# Fitting a minibinder to a strand and its flanking loops on TsaE

The target is the tRNA threonylcarbamoyladenosine biosynthesis protein TsaE, from the Bacteroidota/Chlorobiota group: MGRDFAITTKNETETINLGVKIASSLKNGDVIALYGDLGSGKTRLAKGICQGLDVKQMVNSPTFIIVNEYNSSKFHNIFHFDLYRLKSEDEILAMGFEDYMNNRGIILIEWPEHAERLLPLDTVKIHISHSAENENERWIKVEGIAI

The starting design is a 76-residue minibinder: FSYSLVQRILFRGEDGRARVAAIRWSVEIADGRVRVTSRLEGAGENRREFERQHAEQYRRVEAEARRILAEERAAQ

This is the structural model for those sequences.
Amino acid sequence: MGRDFAITTKNETETINLGVKIASSLKNGDVIALYGDLGSGKTRLAKGICQGLDVKQMVNSPTFIIVNEYNSSKFHNIFHFDLYRLKSEDEILAMGFEDYMNNRGIILIEWPEHAERLLPLDTVKIHISHSAENENERWIKVEGIAI
Amino acid sequence: FSYSLVQRILFRGEDGRARVAAIRWSVEIADGRVRVTSRLEGAGENRREFERQHAEQYRRVEAEARRILAEERAAQ
């Protein structure tokens, strides 16, 4: 049973640490959708989540990559999508997105807007926005999971 | 130790159609050394063009593996 919450992080390290805490409540088959503008911290949060899932690979902002598949010693695969460059739901389906959804891995999705109709009802949804007052602060709303 | 990484990349060939290519990476970090190997799938006849367009990505994966090695040494 998930619970919604919101938190302010003061810097990149706190955003990464929040990701690590979220990971402790994840299980194989979970889907996490990350919403926010360019530079909001989605990739930093994804890095924290991956660290908490025991991912050894470096987690960076993709340039042209639409999926990174990471292995883990404790979980099935972790599939890290960045859908920014995909123009439609049809392109997302054409890349085999549904096969990833049928895999028992953990799915992280940056820029999930074009995939919205494809997301399971129990998708964890995380919204990240900048603070108007403080460049390094992020306001983060988490729906569908408790930490 | 070692790890694998699969990266799927959207690219457009000369016919203008979007395709997805996959680079399958195998990275071994042992005895103060990094060994990176890769296999490109899904580029078809566009393999050489894909490799030219994404040369920086090939360099980036090796550089990242070397950074991991350096971090392991500094933590000693």

The site centres on the target strand from Ile66 to Tyr70, with nearby loops and the helical residues Glu91 and Tyr100. The binder pairs its strand 1 with that strand and rests helix 1 against target Met58 and Phe64.

All structures and effects on binding here are computed, not measured. Each design is compared with the parent, the best design so far, and its edits carry forward only if it becomes the new parent.

## Helix 1 and the middle of strand 1

Q: Does E64L weaken or strengthen the binder's grip?

A: It greatly weakens the predicted grip. In the parent, Glu64 on helix 1 lies against target Met58 and hydrogen-bonds to target Asn60. Leucine cannot make that bond, which may be why no reliable binding arrangement emerges.

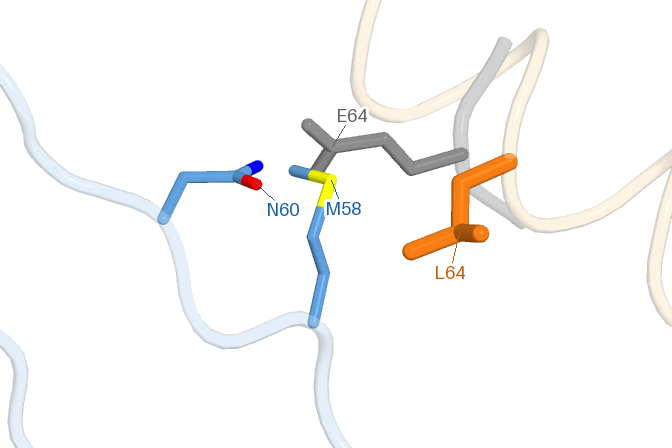
E64L near target Met58 and Asn60, with the old side chain gray, the new one orange and target residues blue. In every panel, a dashed line is a polar contact in that particular model; the text counts only contacts that most of the models share.

Q: Should I worry about Q7A with I9A?

A: Yes, binding is predicted to worsen sharply. On strand 1, Gln7 touches target Ile65 and hydrogen-bonds to target Asn68, while Ile9 covers target Phe64 and Ile65. Two alanines probably leave this greasy patch underfilled, and the binder's placement becomes uncertain.

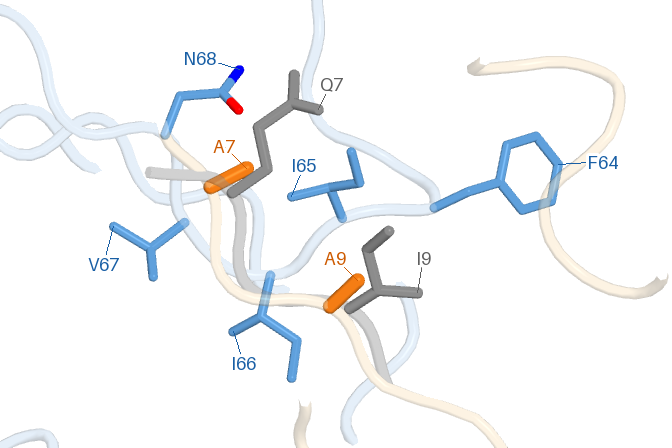
Q7A and I9A beside target Phe64 through Asn68.

Q: True or false: Q53M with R67H would boost affinity.

A: True, predicted affinity goes up, and this design becomes the parent. On helix 1, Met53 reaches target Phe64, where Gln53 has no lasting contact, and His67 keeps arginine's contact with target Met58. Binder Arg12 gains contacts with target Arg85 and Lys87, while binder Gln7 loses its hydrogen bond. Methionine against an aromatic ring is a plausible benefit, but neither edit is tested alone.

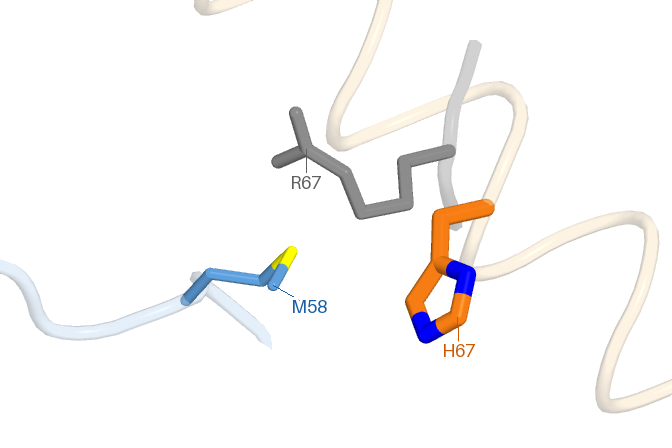
R67H beside target Met58.

## Along the paired strands

Q: Will the target be bound less tightly after L5I?

A: Yes, less tightly, by prediction. Binder Leu5 nestles against target Asn68 and Tyr70, whereas Ile5 meets target Gln57 instead. Isoleucine branches closer to the backbone, and in this parent that seems to cost useful packing.

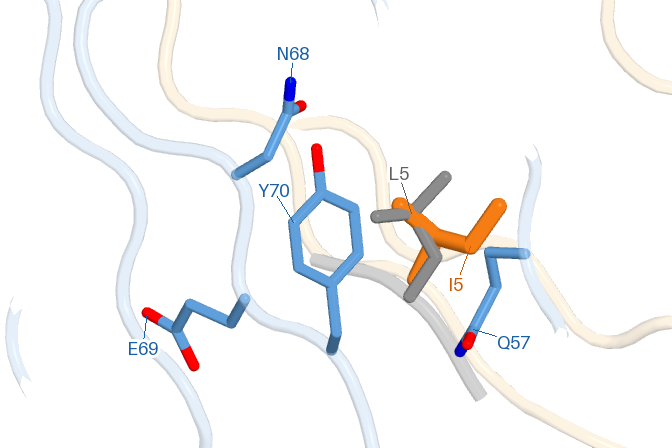
L5I among target Gln57, Asn68, Glu69 and Tyr70.

Q: True or false: V6A would cost some binding.

A: True, some computed binding is lost. Binder Ala6 keeps valine's backbone hydrogen bond and packing with target Glu69. Despite gains elsewhere, binder Arg8 loses its salt bridge to Glu69 and binder Met53 leaves target Phe64, so the harm may be indirect.

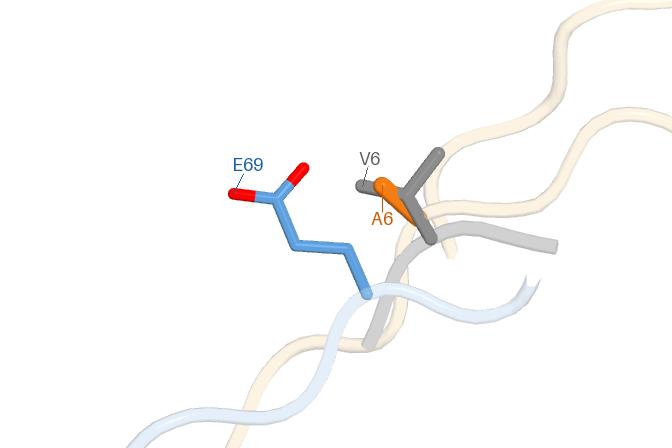
V6A beside target Glu69.

Q: Do V6F and R12H together loosen or tighten the grip?

A: They loosen the modelled grip severely, leaving no dependable complex. In the parent, Val6 sits against target Glu69, while Arg12 forms a salt bridge with target Glu91 and a hydrogen bond to the backbone of target Arg85. Phenylalanine may crowd its site, and the shorter, mostly neutral histidine is unlikely to replace arginine.

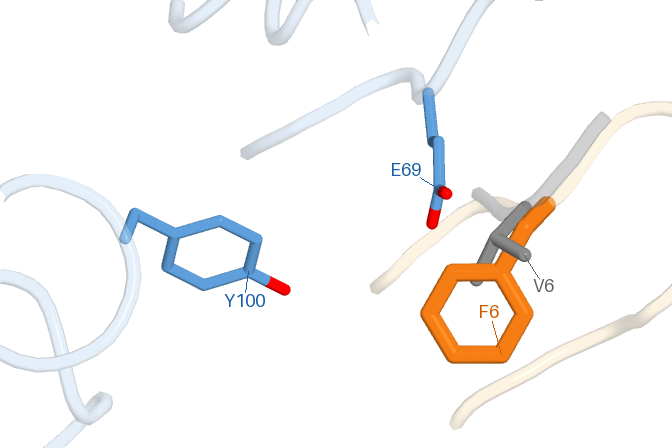
V6F near target Glu69 and Tyr100.

Q: I'm worried about Q7D with E64N. Should I be?

A: Yes, binding is expected to be far worse. Binder Asp7 still touches target Ile65, and binder Asn64 still touches target Met58, but the hydrogen bond to target Asn60 disappears. Binder Tyr3 and Ser4 also release target Gln57, and binder Leu5 leaves target Asn68, suggesting that the start of strand 1 slips.

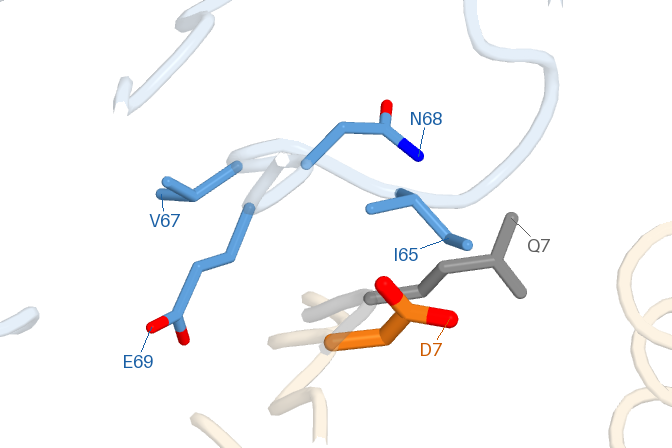
Q7D near target Ile65, Val67, Asn68 and Glu69.

Q: True or false: R8F with I9E would raise affinity.

A: False; predicted affinity falls steeply, and the binder has no trustworthy position. The parent's Arg8 pairs its backbone with target Ile66 and Val67, forms a salt bridge with Glu69 and hydrogen-bonds to Tyr100. Phenylalanine offers neither side-chain bond, and glutamate puts charge where binder Ile9 meets the hydrophobic patch. Either could be responsible.

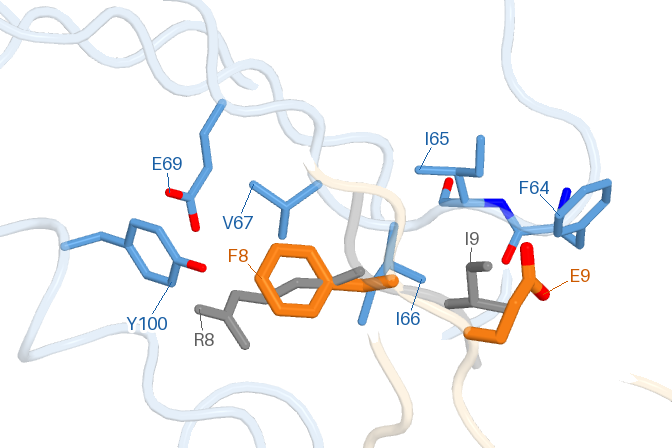
R8F and I9E laid onto the parent's pose, near target Phe64 through Val67, Glu69 and Tyr100.

Q: Is the target held less tightly after R8Q with R12Q?

A: Yes, far less tightly in the prediction, with no convincing docking. Glutamine can hydrogen-bond but carries no charge, so the arginines' salt bridges to target Glu69 and Glu91 are the likely missing ingredient.

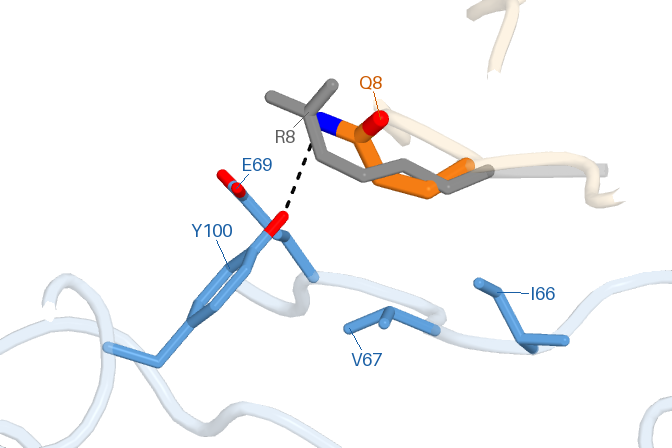
R8Q near target Ile66, Val67, Glu69 and Tyr100.

Q: True or false: Q7I would give up some binding.

A: True, much of the predicted binding goes, along with any clear placement. This parent's Gln7 simply rests on target Ile65, so a lost hydrogen bond does not explain it. Perhaps the branched isoleucine fits poorly where a flexible, polar side chain sits.

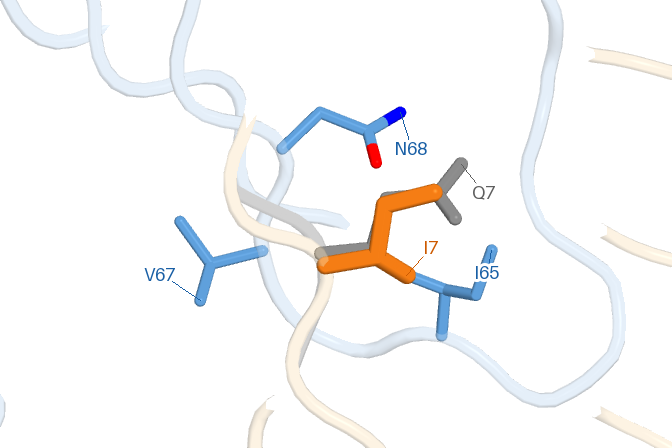
Q7I near target Ile65, Val67 and Asn68.

## The far end of strand 1 and a binder loop

Q: Could you tell me whether R12P weakens or strengthens the grip?

A: It weakens the computed grip greatly. Pro12 keeps none of arginine's contacts with target Arg85, Lys87 and Glu91, and binder Val20 leaves target Ile66. Besides removing the charge, proline may distort the strand.

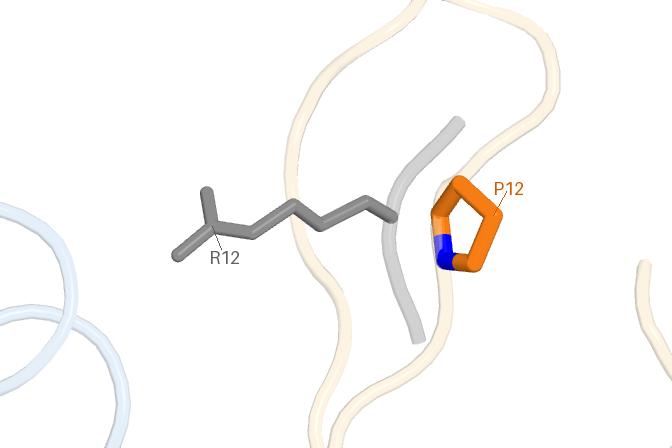
R12P with the old binder laid onto the new pose and no target residue close enough to draw.

Q: Should N46F worry me?

A: No, it is predicted to enhance binding, and this design becomes the parent. Neither asparagine nor phenylalanine at this binder loop position touches the target consistently, so the contacts do not explain the gain.

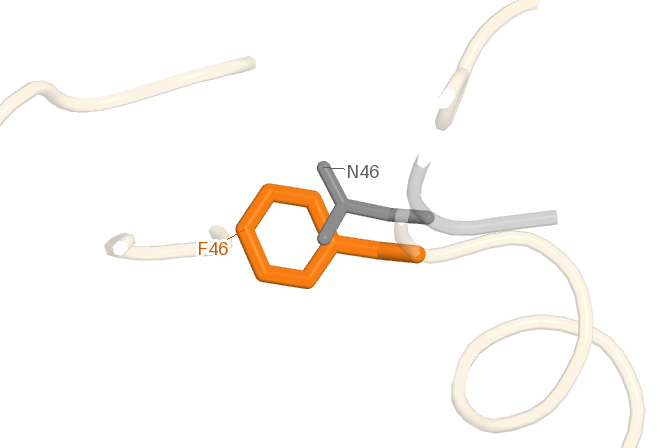
N46F, with no target residue near enough to draw.

## Across strand 1 and helix 1

Q: True or false: L5Q with L10V would improve affinity.

A: False; modelled affinity drops sharply. Binder Gln5 trades leucine's packing against target Asn68 and Tyr70 for a hydrogen bond to Asn68. Binder Val10 still touches target Ile66, Arg85 and Leu86, but loses leucine's backbone hydrogen bond with target Phe64. Either loss could matter.

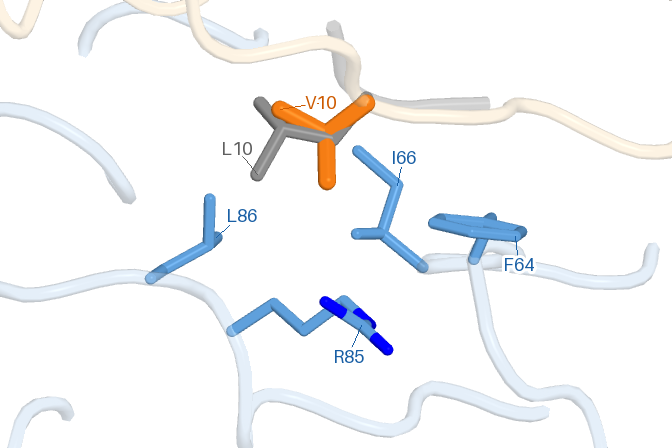
L10V among target Phe64, Ile66, Arg85 and Leu86.

Q: Will binding be looser after S4D with R12M?

A: Yes, looser binding is expected. Binder Asp4 keeps serine's backbone hydrogen bond to target Gln57 but drops the one to Asn71. Binder Met12 touches target Glu91 without a salt bridge, and binder Leu10 loses its hold on target Phe64, Arg85 and Leu86. Both ends of the strand appear to suffer.

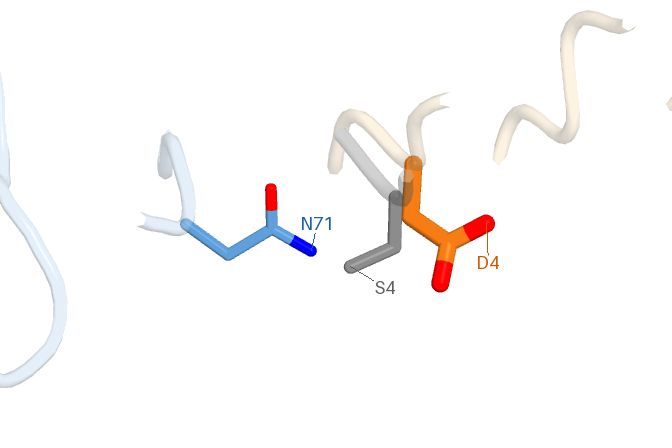
S4D beside target Asn71.

Q: True or false: L5I with R60V would cost some binding.

A: False; predicted binding improves, and this design becomes the parent. Binder Val60 meets target Val59, a hydrophobic match, whereas Arg60 has no stable partner on the target. Binder Ile5 exchanges target Asn68 for Gln57 but this time keeps Tyr70. Helix 1 contacts also move from target Met58 to Val59 and Lys56. Since L5I alone hurts an earlier parent, R60V may drive the gain, though it is never tested alone.

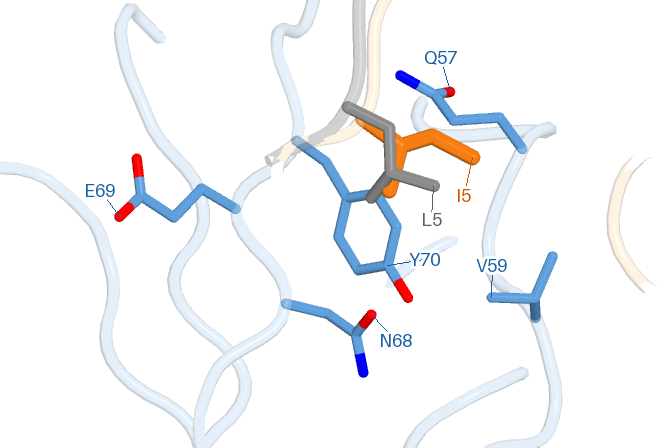
L5I near target Gln57, Val59, Asn68, Glu69 and Tyr70.

Q: Do the binder edits Q7F and Q57L weaken or strengthen its grip?

A: They weaken the predicted grip. Both positions keep touching target Ile65, while binder Phe7 adds target Val59 and binder Leu57 adds target Pro62. Phe7 also touches target Asn68 but cannot hydrogen-bond to it as glutamine does. Extra hydrophobic contact apparently does not repay the change.

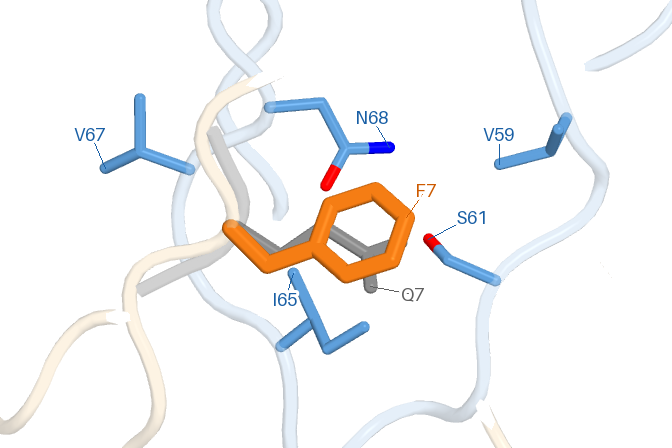
Q7F among target Val59, Ser61, Ile65, Val67 and Asn68.

Q: Is Y3N with R8F cause for concern?

A: Yes, binding is predicted to be much worse. Binder Asn3 keeps tyrosine's contact with target Gln57. Binder Phe8 preserves the backbone pairing but loses the salt bridge to target Glu69 and the hydrogen bond to target Tyr100, a likely cost. Binder Ile5 also leaves target Tyr70, and the two edits' effects cannot be separated.

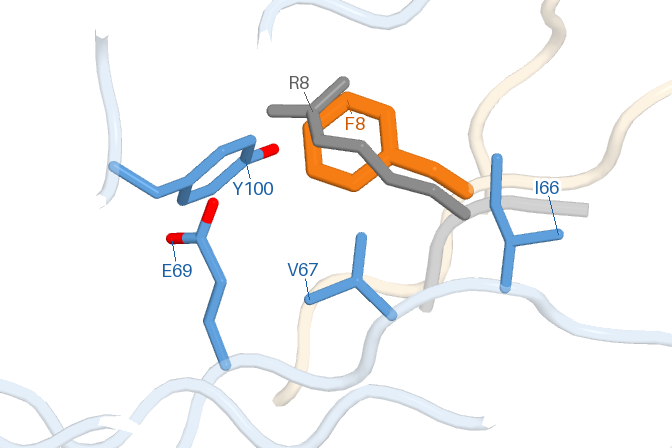
R8F near target Ile66, Val67, Glu69 and Tyr100.

## The whole interface

The best design overall carries L5I, N46F, Q53M, R60V and R67H. Its interface is confidently modelled, and it is predicted to bind far better than the start.

Its sequence is: FSYSIVQRILFRGEDGRARVAAIRWSVEIADGRVRVTSRLEGAGEFRREFERMHAEQYRVVEAEARHILAEERAAQ

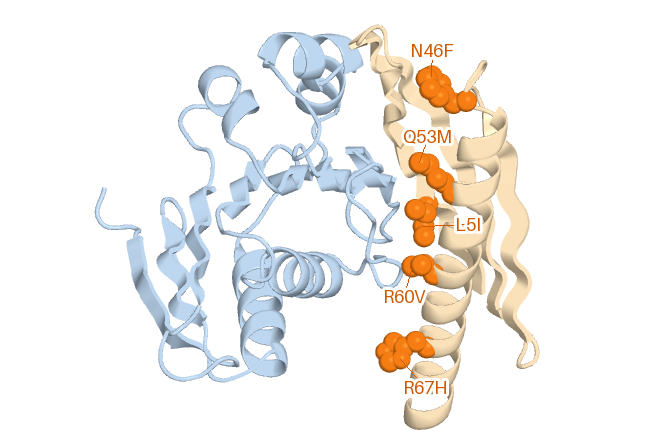
The final complex, with the target pale blue, the binder pale orange and side chains that differ from the start as orange spheres.

The predictions favor a binder strand that pairs with the target through the backbones of Val6, Arg8 and Leu10. They favor arginine at binder positions 8 and 12, facing target Glu69 and Glu91, and glutamine at 7. Hydrophobic side chains suit binder position 5 against target Tyr70, and positions 9 and 10 against target Phe64 through Ile66 and Leu86.

On helix 1, the favored designs keep Glu64 and place Met53 and Val60 against target Phe64 and Val59, although each of those two arrives with another edit. Binder Phe46 is favored for no visible reason.

The predictions argue against neutralizing the strand's arginines, trimming its packing side chains to alanine, putting acidic residues beside target Ile65, or replacing binder Gln7 or Glu64 with something greasier.